# Reading a nanobody's grip on a Bacillaceae biotin-requiring enzyme

The surface covered here belongs to a biotin-requiring enzyme from Bacillaceae. It mixes strands and loops, and sets oily isoleucine, valine and methionine side chains among lysines, aspartates and an arginine. The binder is a nanobody. What does such a mixed surface ask of it?

Everything said here about structure and binding is computed; none of it has been measured in an experiment.

Target sequence: MSSYRTVQSEYQGKVEKVFVNRGGFVHEWEPLFSIKTAHGSVKKVEISSCGIVEKVNVRTGDIVVADMTLAILKEDQLPSGSD

Starting nanobody sequence: QVQLVESGGGLVQAGGSLRLSCAASGNISSNYVMGWYRQTPGSQRELVATIQWTPDNKAGNTNYVDSVKGRFTISGDNAKNTVYLQMSSLKPEDTAVYYCNLFFYDDSTEKFYNYWGQGTQVTVSS

Predicted complex (target, then binder):
Amino acid sequence: MSSYRTVQSEYQGKVEKVFVNRGGFVHEWEPLFSIKTAHGSVKKVEISSCGIVEKVNVRTGDIVVADMTLAILKEDQLPSGSD
Amino acid sequence: QVQLVESGGGLVQAGGSLRLSCAASGNISSNYVMGWYRQTPGSQRELVATIQWTPDNKAGNTNYVDSVKGRFTISGDNAKNTVYLQMSSLKPEDTAVYYCNLFFYDDSTEKFYNYWGQGTQVTVSS
């Protein structure tokens, strides 16, 4: 059964790096983004599931706020043949 | 300094519509997020919708919380640093003070800036 999951930022700041592309596969706990926060630290955005990136909403340098959707994943699509 | 001016709030019956606007004045980078938050007495201010502009995307990337998807539309004019919130199919639970927000990073100062408007009351009667 297919499901979609939003990947939201926990932080407000600036996107430092984007580790994913549309159509790419993401393994559990792989970083999808890093965010430079107002406090000066760089925080990684990770998720507890795997899947195929359906959409990437942000690019390096973009300003983001907490609860903003950064990407959408389709969790049932595993390139290695896993479900 | 940056100033935010909201307008468009008011009283409306359930099922009705309102359009909020917010204009930002002052020195702002070309890469920023504007948005709307709302707050009821006794609760924390919550995100409603955002629009993000970058040098490469003048149309803006929008984001909504689930409770307003399909009913509210955020739009804006990047050239005027102005954001709009078209609210449709309003419900009594949408009653709140709505605040405009502007958040950006200034490369020259190497600082983030976060500005809020004074708020505009939206009241939806049943």

Residues are numbered sequentially along each chain. In the starting model, binder residues F103 and F112 (CDR3) cover the target's G13 strand, with F103 also reaching I63 and V65. V33 (CDR1) sits against I63, V65 and M68. Around them, N31 (CDR1) hydrogen-bonds to the backbone of G61, Q52 (CDR2) to the backbone of I63, and D56 (CDR2) forms a salt bridge with R59. This is the first working design.

## 1. N114F

What happens when N114, a polar CDR3 residue at the edge of the interface, becomes a large aromatic? The N114F substitution is expected to reduce affinity. N114 only grazes the target's Q12, whereas F114 lies against both Q12 and A38. The added contact doesn't explain the loss, so the working design keeps N114.

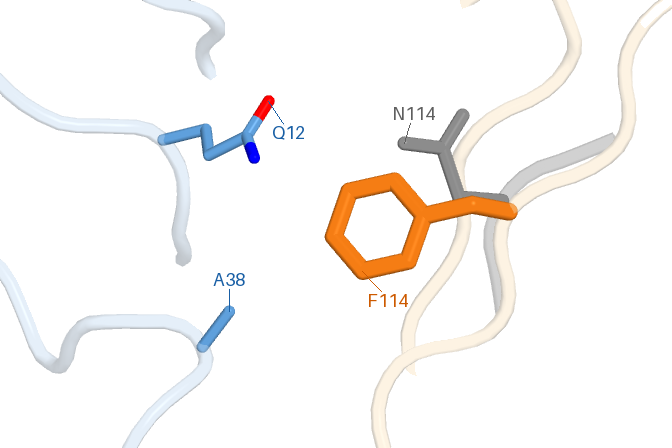
Close-up of N114F, with the old side chain in gray, the new one in orange and target residues Q12 and A38 in blue. Only one of the repeated predictions is pictured each time, with dashes for its possible hydrogen bonds; the discussion ignores those that don't recur across predictions.

## 2. F103V, D107E and F112R

What if three CDR3 residues change together: F103V, D107E and F112R? This variant is expected to reduce affinity sharply. Before the change, F103 covers Q12, G13, I63 and V65, F112 covers G13, K14, T37 and A38, and D107 lies at the margin near K14. Afterwards the model finds no reliable placement, so there are no new contacts to read. One possible factor is that R112 brings positive charge towards K14, but the three effects can't be separated. The working design is unchanged.

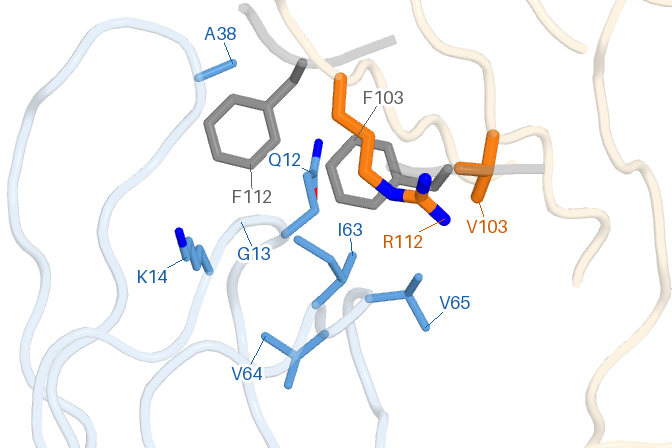
Close-up of F103V and F112R, with target residues Q12, G13, K14, A38, I63, V64 and V65.

## 3. T50Q, Y105A and N114L

Now take T50Q in CDR2 with Y105A and N114L in CDR3: how does the trio fare? It is expected to reduce affinity. Q50 gains a firmer contact with M68, and L114 grazes Q12 much as N114 did. Y105, however, rests on K14, while A105 scarcely reaches it. Losing that bulk may contribute, though Q52 and N63 also shift their contacts and no single substitution can be blamed. All three are dropped.

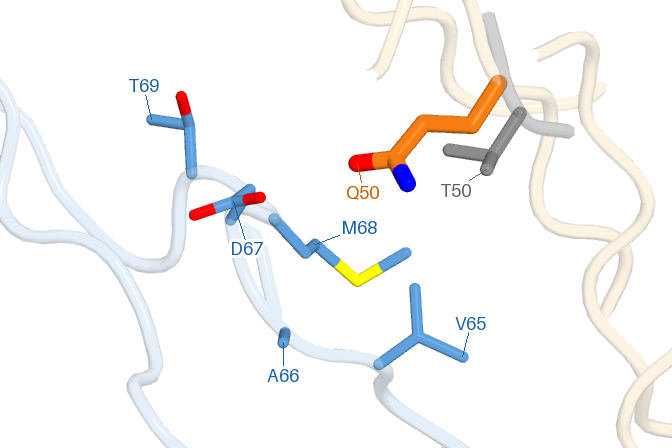
Close-up of T50Q, with target residues V65, A66, D67, M68 and T69.

## 4. T54R

What does a long, positively charged side chain do in place of T54 in CDR2? T54R is expected to enhance affinity. T54 only skims R59 and D62; R54 lies against both and forms a salt bridge with D62. That opposite-charge pairing probably outweighs the awkward closeness of R54 to the target's own R59. The variant becomes the working design, so R54 is carried forward.

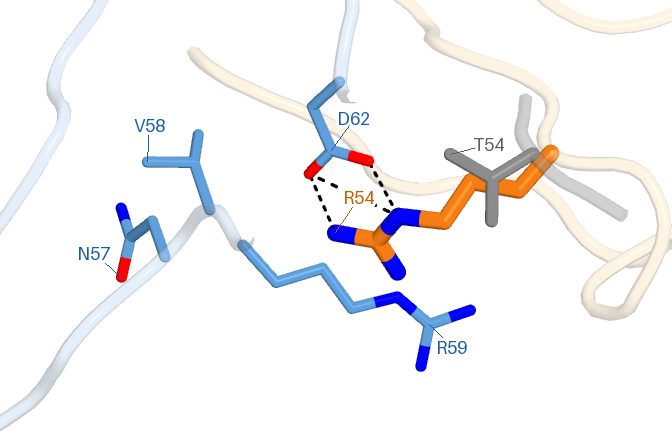
Close-up of T54R, with target residues N57, V58, R59 and D62.

## 5. Q52L

With R54 in place, can Q52 in CDR2 give up its polar end for leucine? Q52L is expected to leave affinity about the same. Q52 touches D62 and hydrogen-bonds to the backbone of I63. L52 loses that bond but keeps D62 and adds contact with M68. A plausible reading is that oily contact pays for the missing hydrogen bond. With no clear gain, Q52 stays.

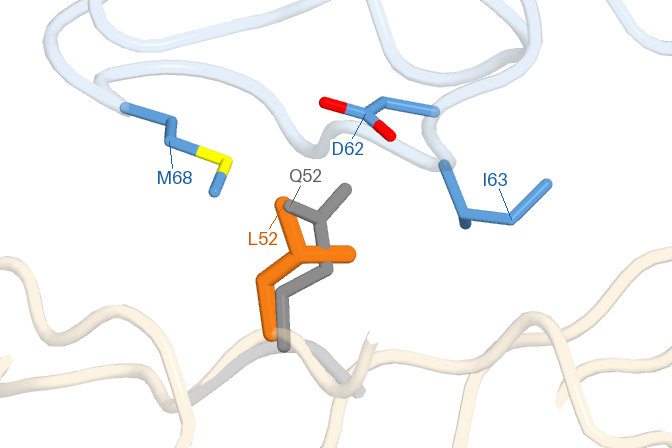
Close-up of Q52L, with target residues D62, I63 and M68.

## 6. Q52N, R54S and K58Y

How does the design respond to three CDR2 substitutions at once, Q52N, R54S and K58Y? The variant is expected to reduce affinity. N52 is shorter than Q52 and only brushes I63 and M68, without the hydrogen bond. S54 carries no charge and loses the salt bridge with D62. Position 58 has no lasting contact with the target either way. Shorter reach at 52 and lost charge at 54 could each matter, but they aren't separated here. The working design keeps Q52, R54 and K58.

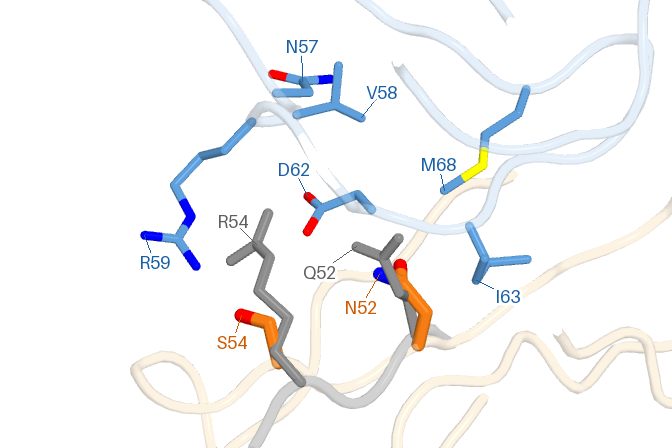
Close-up of Q52N and R54S, with target residues N57, V58, R59, D62, I63 and M68.

## 7. N31I

Suppose N31 in CDR1 is exchanged for isoleucine. Does the swap from polar to oily matter? N31I is expected to make little difference to affinity. N31 hydrogen-bonds to the backbone of G61; I31 gives that up and settles against the oily I63 instead. The two kinds of contact seem to be worth about the same here. N31 remains.

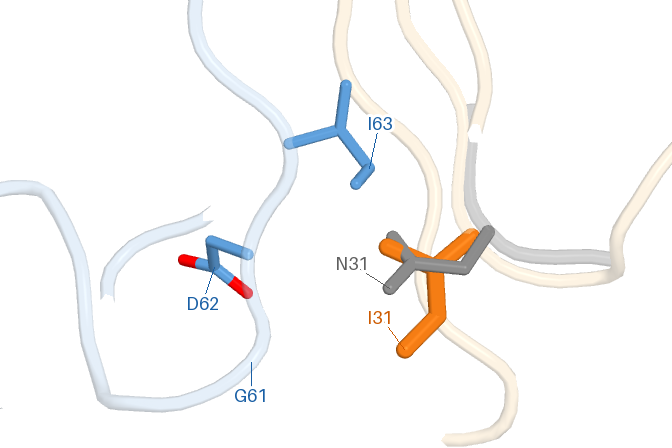
Close-up of N31I, with target residues G61, D62 and I63.

## 8. Y32D, T50R and R54F

What follows when Y32D in CDR1 joins T50R and R54F in CDR2? This variant is expected to reduce affinity sharply. In the working design Y32 touches I63 lightly, T50 sits on M68, and R54 holds its salt bridge with D62. After the changes the model offers no dependable placement. New charges at 32 and 50, beside oily target residues, are a plausible problem, but the blame can't be divided. None of the three is kept.

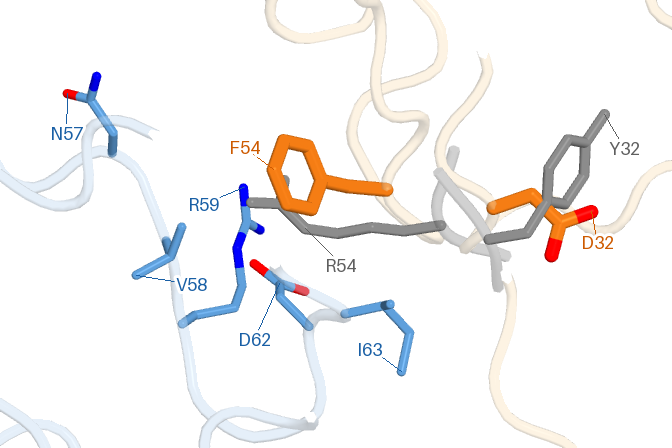
Close-up of Y32D and R54F, with target residues N57, V58, R59, D62 and I63.

## 9. F112V

Does F112 in CDR3 need its full aromatic ring? F112V is expected to leave affinity roughly unchanged. F112 covers G13, K14, T37 and A38, while the smaller V112 keeps only A38. Meanwhile Y105 spreads onto G13 and K36, and Q52 moves against I63. Those neighbors may make up for the lost bulk. The working design retains F112.

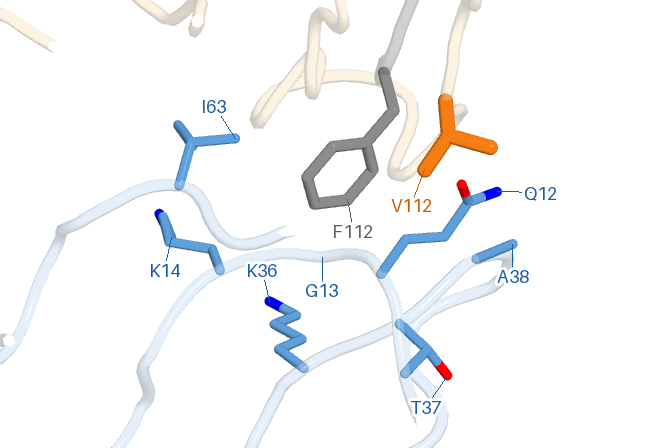
Close-up of F112V, with target residues Q12, G13, K14, K36, T37, A38 and I63.

## 10. V33D

What if V33 in CDR1, which sits against I63, becomes aspartate? V33D is expected to reduce affinity sharply. D33 still lies against I63, so contact alone doesn't tell the story. The likely trouble is chemical: a negative charge now faces an oily side chain that offers it no partner. V33 stays.

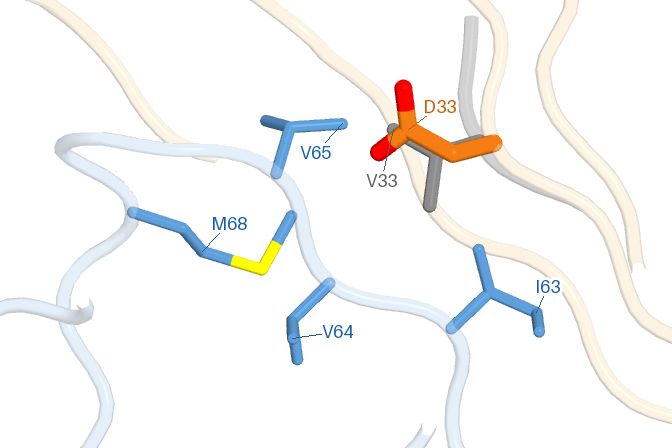
Close-up of V33D, with target residues I63, V64, V65 and M68.

## 11. R54L, Y105L and F112D

How do R54L in CDR2 and Y105L and F112D in CDR3 behave together? The variant is expected to reduce affinity. L54 merely skims R59 and D62, without the salt bridge. L105 settles on G13, and D112 gains a hydrogen bond to Q12 while keeping A38 but losing G13, K14 and T37. The salt bridge between D56 and R59 also disappears. Lost charge pairing is a reasonable suspect, not a proven one. All three revert.

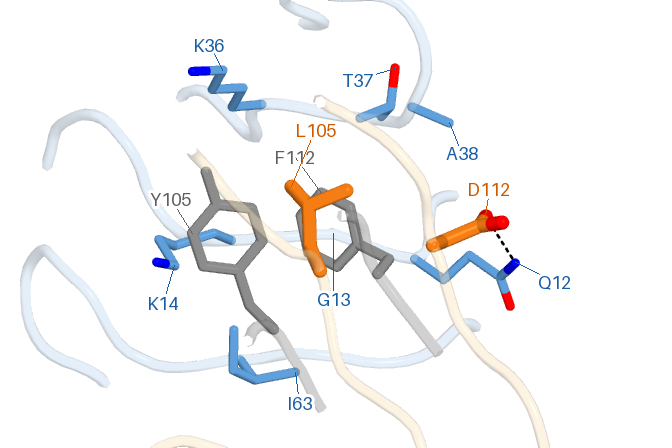
Close-up of Y105L and F112D, with target residues Q12, G13, K14, K36, T37, A38 and I63.

## 12. R54F

Taken alone, can an aromatic ring do the work of R54? R54F is expected to reduce affinity. F54 still rests on D62, but it has no charge to pair with it, and the neighboring salt bridge between D56 and R59 is lost too. Since this is the only substitution, the result supports the idea that charge counts for more than bulk at position 54. R54 stays.

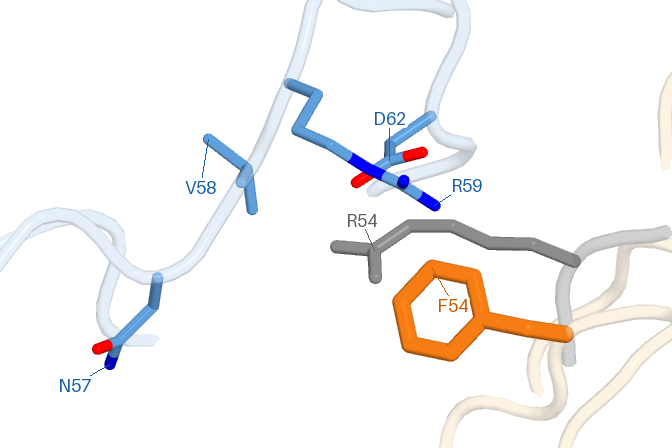
Close-up of R54F, with target residues N57, V58, R59 and D62.

## 13. N31I, Q52L and N57D

What if N31I and Q52L are combined, with N57D added in CDR2? This variant is expected to enhance affinity. I31 and L52 both lie against D62 and I63, replacing the hydrogen bonds that N31 and Q52 made to the target's backbone. Position 57 has no lasting contact before or after. The two oily residues may work better as a pair, but N57D was never tried alone, so the credit remains shared. I31, L52 and D57 join R54 in the working design.

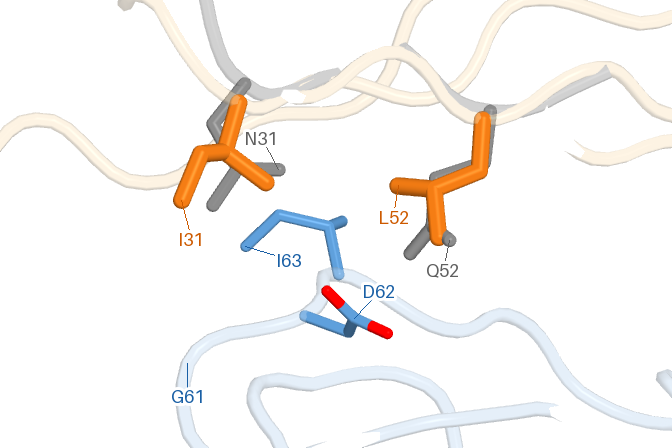
Close-up of N31I and Q52L, with target residues G61, D62 and I63.

## 14. R54K, D56A and F103M

Can lysine replace R54 while D56A and F103M change alongside it? The variant is expected to reduce affinity sharply. K54 keeps the salt bridge with D62, but A56 can't make the one D56 has with R59. M103 still covers Q12, I63 and V65, though not G13, and I31 loses its contacts with D62 and I63. The missing negative charge at 56 may contribute; the grouping prevents a firmer verdict. The working design stands.

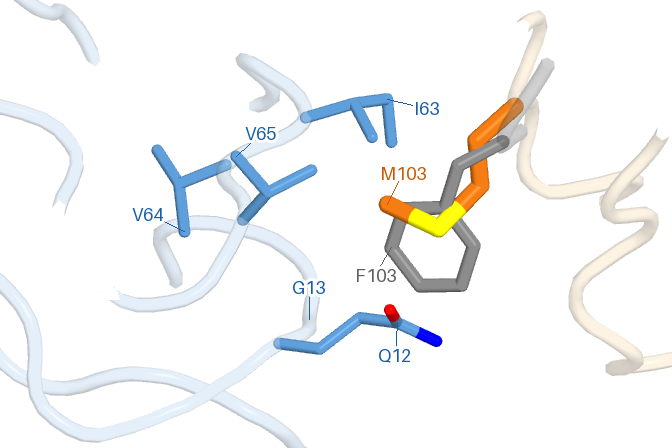
Close-up of F103M, with target residues Q12, G13, I63, V64 and V65.

## 15. Y32I

Y32 in CDR1 makes only slight contact with I63. Does it matter if it becomes isoleucine? Y32I is expected to reduce affinity. I32 has no lasting contact with the target, and neighboring I31 loses its hold on D62. These are small changes, and they only partly account for the result. Y32 is retained.

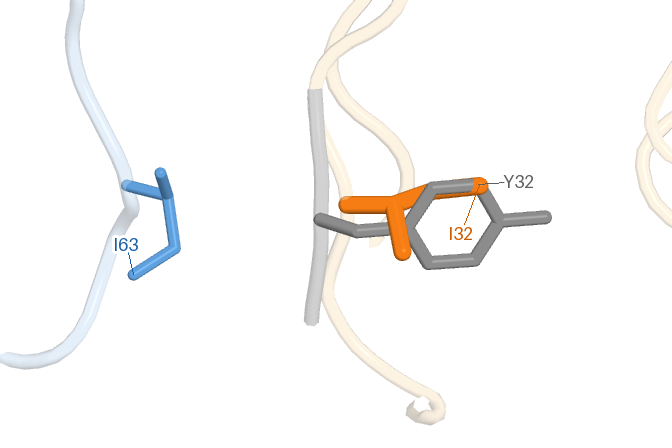
Close-up of Y32I, with target residue I63.

## 16. R54I, D56Y and F103Y

Finally, what comes of R54I and D56Y in CDR2 with F103Y in CDR3? The variant is expected to reduce affinity sharply. Y103 touches the same target residues as F103: Q12, G13, I63 and V65. I54, however, only grazes D62, and Y56 has no lasting contact, so both salt bridges vanish. Losing those charge pairs is the likeliest explanation, though F103Y can't be cleared. No substitution is kept.

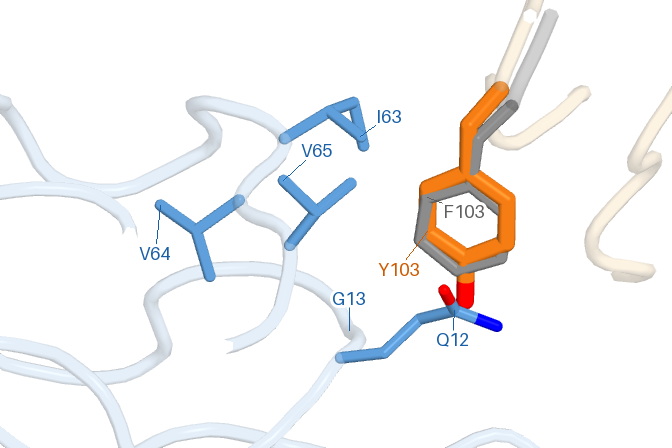
Close-up of F103Y, with target residues Q12, G13, I63, V64 and V65.

## What this target wants from a binder

The best design is therefore the one from variant 13, carrying N31I, Q52L, T54R and N57D. It is expected to enhance affinity greatly over the start, with moderate confidence in its modelled interface.

Final nanobody sequence: QVQLVESGGGLVQAGGSLRLSCAASGNISSIYVMGWYRQTPGSQRELVATILWRPDDKAGNTNYVDSVKGRFTISGDNAKNTVYLQMSSLKPEDTAVYYCNLFFYDDSTEKFYNYWGQGTQVTVSS

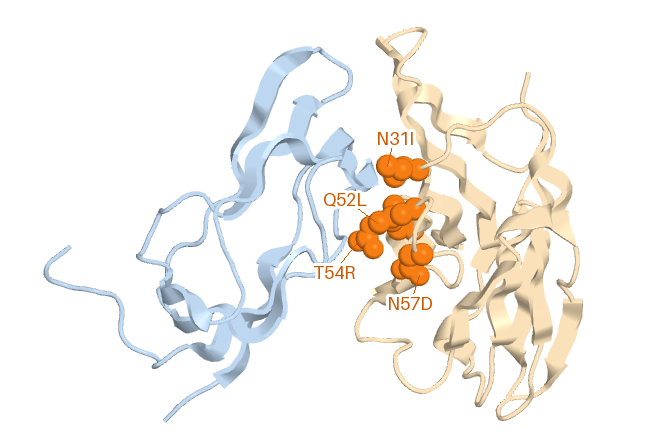
The whole final complex, with the target in pale blue, the binder in pale orange and the side chains that differ from the start as orange spheres.

The predictions favor charge where the target offers a partner. Position 54 wants arginine, facing D62: threonine and phenylalanine both fare worse in single comparisons. D56, facing R59, looks worth keeping, although it was only ever changed in groups.

Beside I63 and M68, they favor oily side chains. V33 should not become aspartate. Isoleucine at 31 and leucine at 52 are each neutral alone, and appear in the improved combination with N57D, whose own share is unknown.

In CDR3, F103 is the cautious choice, since its replacements failed only in company. Position 112 tolerates valine as well as phenylalanine; arginine and aspartate appear there only in weaker groups. Y32 and N114 are better left alone, even though their contacts are slight.

Above all, avoid placing a charge against the oily patch, and don't assume that more contact means tighter predicted binding: N114F gained contact and still lost ground.